Antibody Fv variants against a DUF177 protein

The site on the DUF177 domain-containing protein from Chromatiales posed a problem of mixed chemistry. Its strands displayed methionine, isoleucine and aromatic side chains close to arginines and acidic residues, so a binder had to cover a nonpolar surface while accommodating charges of both signs.

Target sequence: MLTFPRTAQADPAEIESVFKEELAAMAPDELPLQRGMAHGSVADGERLSAMVIRADIDADHVRIRAGLFFSSVVAGCACHNDPTPMAEEAEYCEASFEIERPGGSTVVRLLD

Starting Fv: VH: QVQLQESGPGLVAPSQSLSITCTVSGFSLTDEMLNWVRQPPGKGLEWLGMIWKDRYLFYNSALKSRLSISKDNSKSQVFLKMNSLHTDDTARYYCARDEGFVPAYWGQGTTLTVSS VL: DIVLTQSPASLSASVGETVTITCRASGNQYDRAAWYQQKQGKSPQLLVYYDDFRIDGVPSRFSGSGSGTQYSLKINSLQPEDFGSYYCQHGKAVDATFGGGTKLEIK

This is the structural model for those sequences.
Amino acid sequence: MLTFPRTAQADPAEIESVFKEELAAMAPDELPLQRGMAHGSVADGERLSAMVIRADIDADHVRIRAGLFFSSVVAGCACHNDPTPMAEEAEYCEASFEIERPGGSTVVRLLD
Amino acid sequence: QVQLQESGPGLVAPSQSLSITCTVSGFSLTDEMLNWVRQPPGKGLEWLGMIWKDRYLFYNSALKSRLSISKDNSKSQVFLKMNSLHTDDTARYYCARDEGFVPAYWGQGTTLTVSS
Amino acid sequence: DIVLTQSPASLSASVGETVTITCRASGNQYDRAAWYQQKQGKSPQLLVYYDDFRIDGVPSRFSGSGSGTQYSLKINSLQPEDFGSYYCQHGKAVDATFGGGTKLEIK
């Protein structure tokens, strides 16, 4: 279950930095990167970077729209003992994070 | 404080290659998003591409096959290379740093004329 | 691909009038726009980010609005220094798109 407990309790002035830190500590497979990928065949969120597009805060929710920058690789080149390095592609998608306060339960949706 | 300065060859023959340098000061390139934008004489603005960090490169899809953006963080420089120049590539070329998701801090631009 | 259709292409107005410039996107997944002013021989300057975030130092007579596929820049009480070209931009971080521009002439 996806949660952002620190972001859910952060002061408005710190929400963007806290969100980015919390996202960076998250396991990449909890994010919809595979569905958000445009160029490669396998999403690689190992070094995910995010930009906060908008943060809207009320008593019950923190709603964050973010741009997600990540990499993908091309799968299917690896026959047995293929020495060719896997090609990496730059990937970008946008997602909304609806974070419930104060516990941080979160719904993520890809934006097109 | 934040300053961007473009420099380039000014005049180039068709079919040749272009290299334009954006030299920045007042901030570090390492984590800032940099864009290239051009403007043909008397016409509108056309986004060419962007670089963020050492690994995120994106290009205008119509021009992607001819464009290359790179940077040298130690020299505070971003480079635009364009191959196979046409007279239609005559324009003022700008580099710009983002704030949020939009180019916000612009250089003065440098004019490129593609002519025999 | 998002296509931005900006209108009008040119506009004449008197000092003190209020004008509105519009930008229509061909897609409808984006709800942000940026507006730029470009004076003759100068670099573009960001005026409004999103539909209502005005950049520090930009006069309050400039305001943005809109949602979905239609965005507007409103200039209240035009001043002589406001003439020039105006561009909308779709705020997608990659593959950004500019509108065709509006030339505003003060008369």

Numbering ran sequentially along each chain and followed no antibody scheme. All structures and binding effects were computed, and none was measured. Each mutant was made from the best design so far, called the parent, and its replacements were carried forward only if it outranked that design.

The first mutant, heavy-chain M33I/K53P/G100K, was predicted to bind far worse. In the parent, heavy-chain M33 had rested against target M51 and F69, heavy-chain K53 had hydrogen-bonded to target S49, and the glycine had made no steady contact. The mutant could not be placed reliably, so the responsible replacement remained unknown.

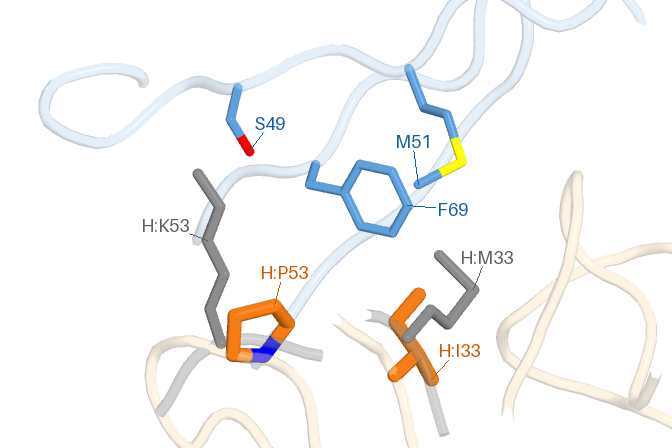
Heavy-chain M33I/K53P near target S49, M51 and F69, with old side chains gray, new ones orange and target residues blue. Here and below, any dashes link polar atoms that lie close in one sampled model; the discussion ignores those that don't recur across predictions.

With heavy-chain Y56F/F58Y and light-chain Y49R, predicted affinity decreased sharply, and no dependable pose emerged. Heavy-chain Y56 had hydrogen-bonded to target S49 and the backbone of target R47 and F69, while heavy-chain F58 had covered target F69, A90, E91 and Y92. Losing the Y56 hydroxyl was a plausible cost, though it was not tested alone.

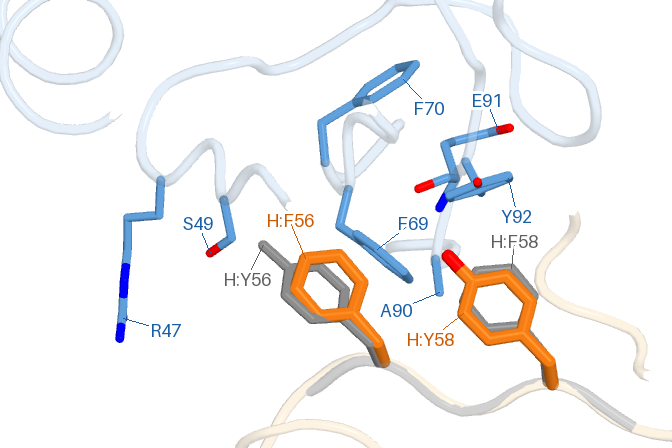
Heavy-chain Y56F/F58Y, overlaid on the parent's pose, with target R47, S49, F69 and Y92.

Light-chain Y30D/D31S/Y50F left predicted binding about unchanged, and the parent was retained. The salt bridge from light-chain D31 to target R65 disappeared, but the new D30 made a backbone hydrogen bond to that arginine and touched target L111. Light-chain F50 still met target I53, and light-chain K92 reached target E94 and D112, so gains may have offset the loss.

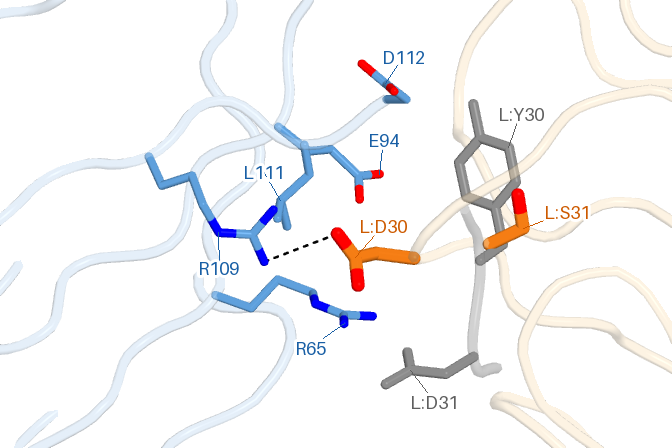
Light-chain Y30D/D31S with target R65, E94, L111 and D112.

The modelled interface deteriorated with heavy-chain Y56M/L57F and light-chain D31G. Methionine preserved the packing against target F69 and F70 but none of the tyrosine's hydrogen bonds, suggesting that nonpolar bulk alone was insufficient there. Heavy-chain F57 only grazed target A90, as leucine had, and the glycine gave up the salt bridge to target R65.

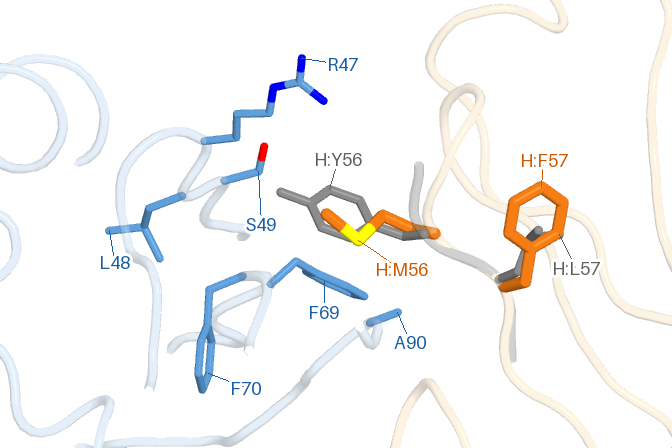
Heavy-chain Y56M/L57F beside target R47, S49, F69, F70 and A90.

Heavy-chain R55E with light-chain D31Q was computed to be strongly unfavorable. Heavy-chain R55 had lain against target R47, so reversing its charge might have relieved repulsion, while the glutamine removed a charged partner of target R65. Without a trustworthy pose, the contacts could not explain the result.

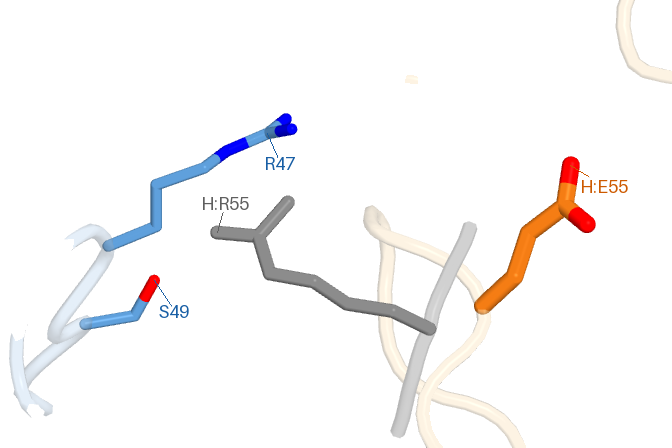
Heavy-chain R55E, overlaid on the parent's pose, near target R47 and S49.

Predicted binding was reduced by heavy-chain F58L with light-chain Y30Q. The smaller leucine still reached target F69 and Y92 but lost A90 and E91, and heavy-chain Y56 lost its hydrogen bond to target F69 and its packing on F70. These losses apparently outweighed a backbone hydrogen bond from the glutamine to target R65 and a salt bridge from light-chain K92 to target D112.

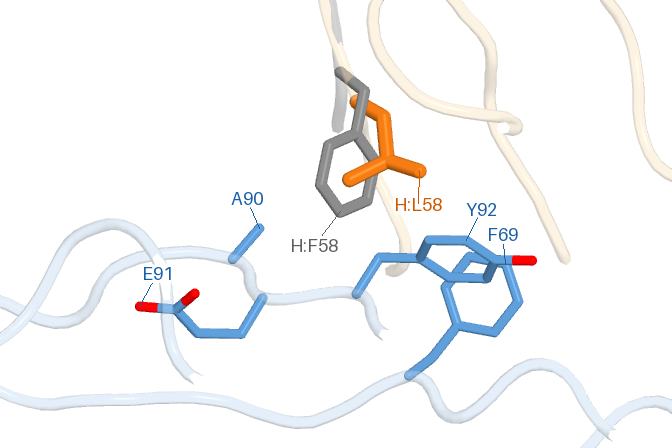
Heavy-chain F58L with target F69, A90, E91 and Y92.

For heavy-chain G100I with light-chain Y50A/F53R, predicted affinity decreased greatly. Of the original residues, only light-chain Y50 had made a steady contact, against target I53. Removing that ring or adding bulk elsewhere could have mattered, but the complex was too uncertain to tell.

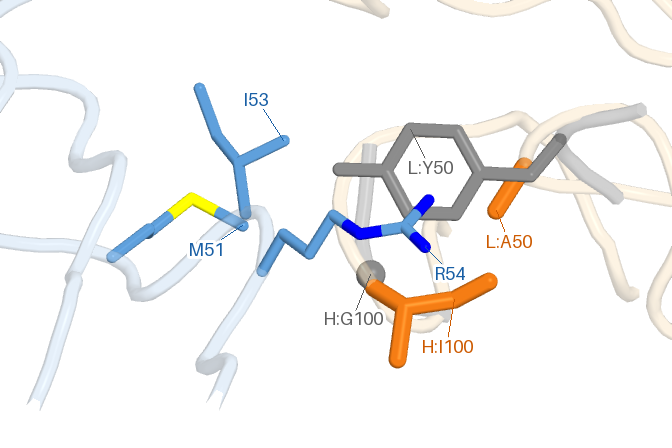
Light-chain Y50A and heavy-chain G100I, overlaid on the parent's pose, with target M51, I53 and R54.

Heavy-chain F58W with light-chain Y30R was predicted to bind much worse and yielded no reliable pose. Tryptophan may have been too large for the phenylalanine's place against target F69 and Y92. Light-chain Y30 had no steady contact to lose, although the added positive charge could also have contributed.

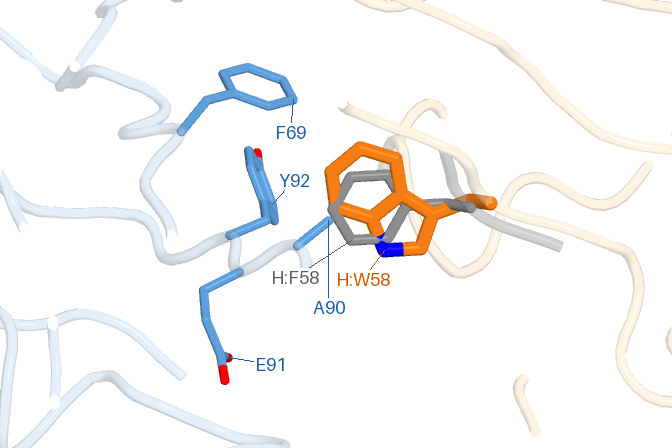
Heavy-chain F58W beside target F69, A90, E91 and Y92.

Combining heavy-chain Y56D/F58W with light-chain Y49L made the modelled interface deteriorate severely, leaving the new contacts unresolved. Both aromatic residues altered in the heavy chain had leaned on target F69. They were therefore likelier causes than the light-chain framework position, which had lacked a steady contact.

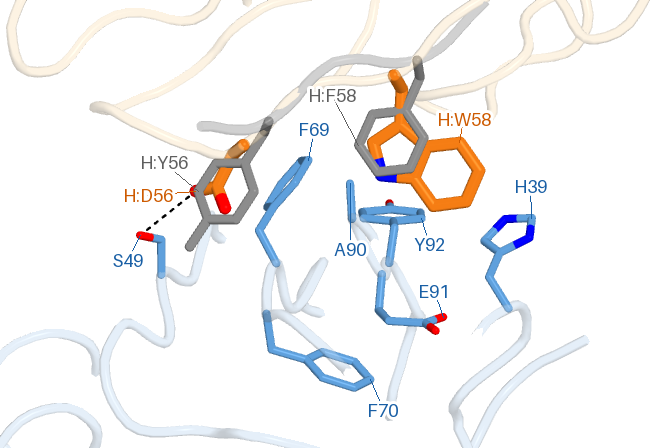
Heavy-chain Y56D/F58W among target S49, F69, F70 and Y92.

Heavy-chain R55S with light-chain D31Y was computed to be unfavorable. Serine abandoned the arginine's packing on target R47 and only brushed target A90, while tyrosine traded the salt bridge to target R65 for packing on target D112. Removing a like-charge pair was evidently insufficient in this combination.

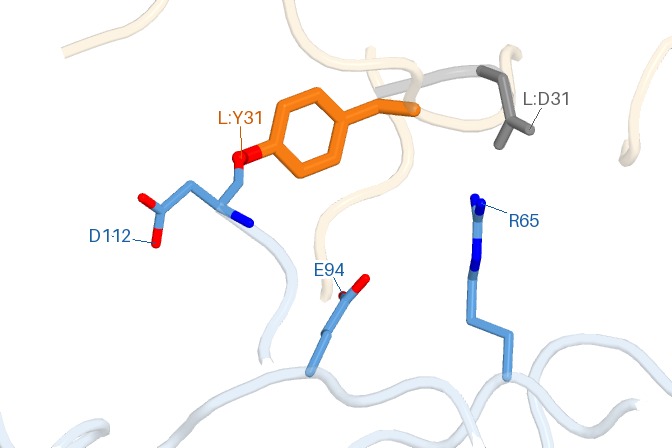
Light-chain D31Y near target R65, E94 and D112.

After light-chain D31E/Y50S/F53Y, predicted binding was essentially unchanged, so the parent stayed. The glutamate scarcely reached target R65, the serine lost the ring's contact with target I53, and the new tyrosine found no steady partner. Neither the original salt bridge nor that ring contact seemed indispensable.

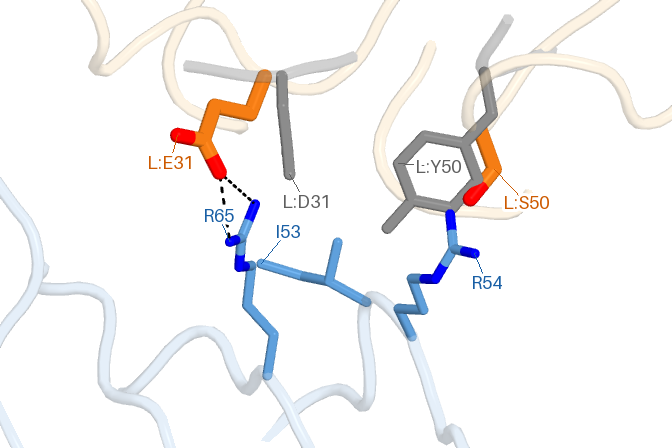
Light-chain D31E/Y50S with target I53, R54 and R65.

With heavy-chain W52D/G100K/F101L, predicted affinity increased, and this mutant became the parent. Where glycine had offered no steady contact, heavy-chain K100 lay along target M51 and I53, hydrogen-bonded to the backbone of target V52 and I53, and formed a salt bridge with target E16. Lysine's hydrocarbon stem and charged tip seemed well suited to a nonpolar patch beside an acid. The smaller heavy-chain D52 and L101 covered less of the target, and heavy-chain R55 no longer sat against target R47, which gained a backbone hydrogen bond from heavy-chain D54. No replacement could be credited alone.

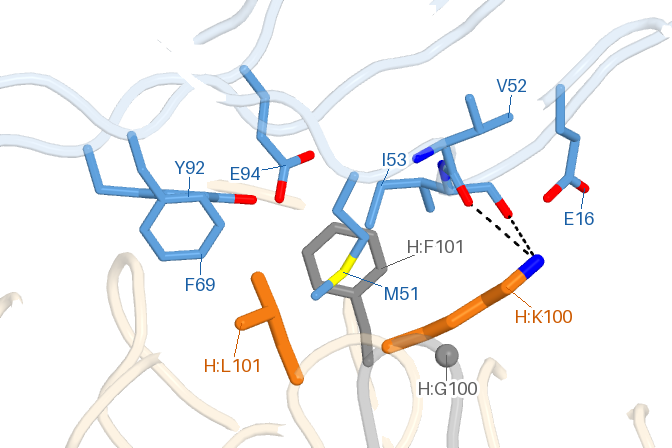
Heavy-chain G100K/F101L with target E16, M51, V52, I53 and Y92.

Heavy-chain K53P/D54A/L101M improved the modelled interface and was carried forward. Methionine kept the leucine's contacts with target M51 and Y92 and added I53 and F69, perhaps because its flexible chain followed the surface better. Alanine retained the backbone hydrogen bond to target R47, while heavy-chain D52 took over bonding to target S49 and heavy-chain M50 met target F69. The parent now held both K53P and G100K from the first mutant, which pointed to M33I or the different surroundings as the earlier difficulty.

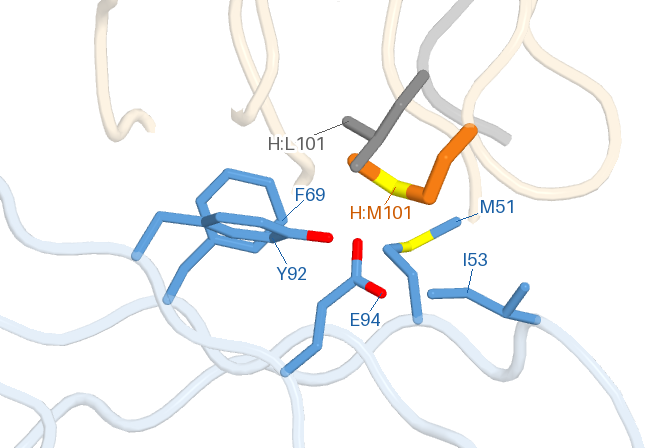
Heavy-chain L101M among target M51, I53, F69 and Y92.

Heavy-chain A54H with light-chain R32F was predicted to bind worse than this parent. Histidine engaged target S49 in place of the backbone hydrogen bond to target R47. Phenylalanine removed a positive charge near target R65 but also the salt bridge to target E94, possibly the more important interaction.

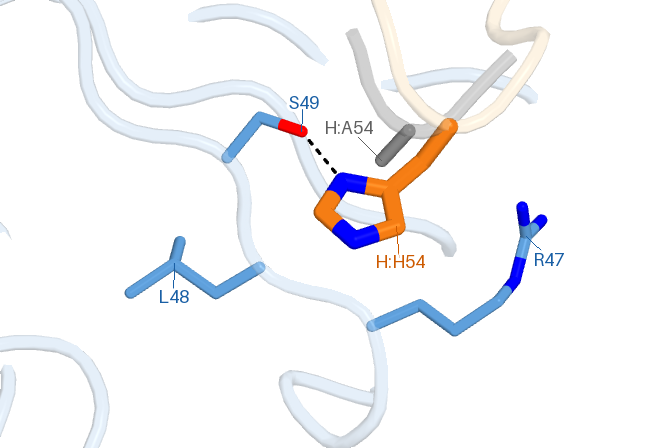
Heavy-chain A54H beside target R47, L48 and S49.

Predicted affinity decreased with heavy-chain E32G/D52L and light-chain A93L. Heavy-chain L52 still touched target F69 but could not supply the aspartate's hydrogen bond to target S49. The other replacements lost only marginal contacts, although heavy-chain M33 and light-chain V94 also came away from target F69, suggesting a wider loosening.

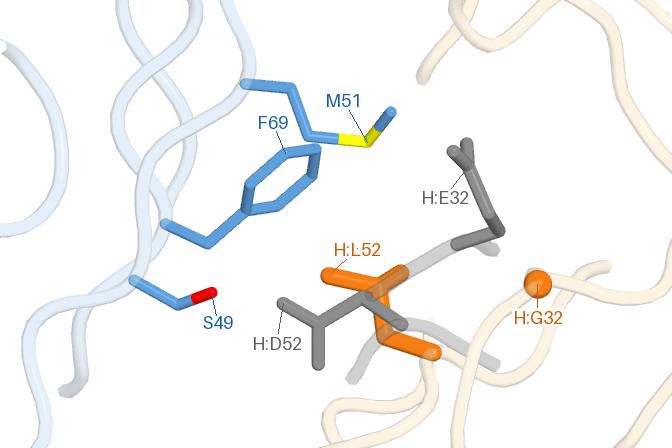
Heavy-chain E32G/D52L with target S49, M51 and F69.

Heavy-chain L57I with light-chain G91I was computed to be favorable and became the parent. Heavy-chain I57 only skimmed target A90, as before, and light-chain I91 made no steady contact. Light-chain R32 gained packing against target I53 and R65, so the effect may have been indirect, since the replaced residues' own contacts did not explain it.

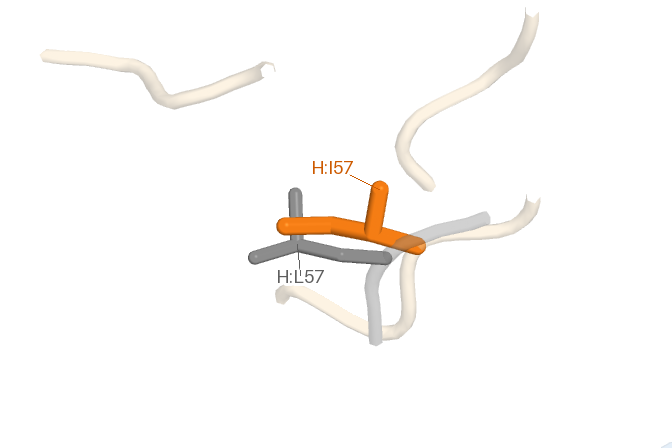
Heavy-chain L57I, with no target residue near enough to be drawn.

Heavy-chain A54N/K100L with light-chain Y50I reduced predicted binding. Leucine touched target M51 but lacked the lysine's salt bridge to target E16, and both it and light-chain I50 lost their predecessors' packing on target I53. Asparagine gained a hydrogen bond to target S49 as heavy-chain D52 lost its own. The missing charge was a likely contributor among several.

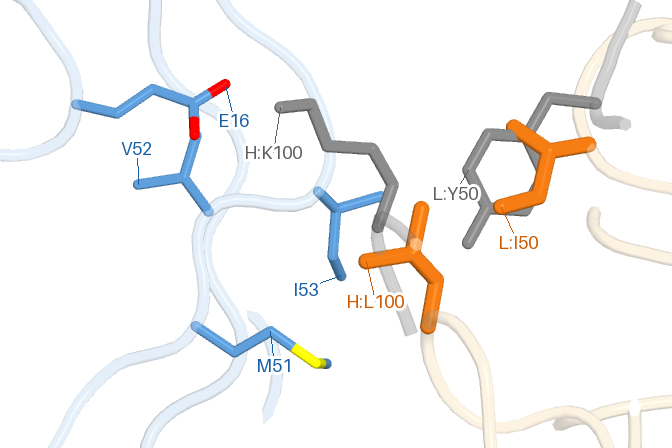
Heavy-chain K100L and light-chain Y50I near target E16, M51, V52 and I53.

The best design overall carried heavy-chain W52D/K53P/D54A/L57I/G100K/F101M and light-chain G91I. It was predicted to bind far better than the starting Fv, with a confidently modelled interface.

Final Fv: VH: QVQLQESGPGLVAPSQSLSITCTVSGFSLTDEMLNWVRQPPGKGLEWLGMIDPARYIFYNSALKSRLSISKDNSKSQVFLKMNSLHTDDTARYYCARDEKMVPAYWGQGTTLTVSS VL: DIVLTQSPASLSASVGETVTITCRASGNQYDRAAWYQQKQGKSPQLLVYYDDFRIDGVPSRFSGSGSGTQYSLKINSLQPEDFGSYYCQHIKAVDATFGGGTKLEIK

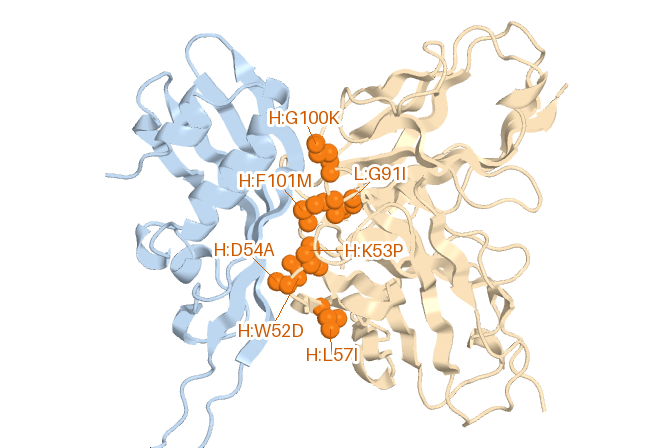
The whole final complex, with the target pale blue, the binder pale orange and side chains that differ from the start as orange spheres.

The predictions favored a binder that covered target M51, I53, F69 and Y92 and paired with the surrounding polar groups, although every inference came from combined replacements. In the heavy chain, that meant a hydrogen-bonding tyrosine at 56, phenylalanine at 58, a flexible methionine at 101, a small polar residue at 52 for target S49, and lysine at 100 reaching target E16. In the final model, light-chain V94 added nonpolar cover, light-chain R32 paired with target E94, and light-chain D51 and D52 paired with target R54. Light-chain positions 31 and 50 tolerated some variation. The predictions argued against replacing heavy-chain Y56, resizing heavy-chain F58, or exchanging heavy-chain D52, heavy-chain K100 or light-chain R32 for purely nonpolar side chains.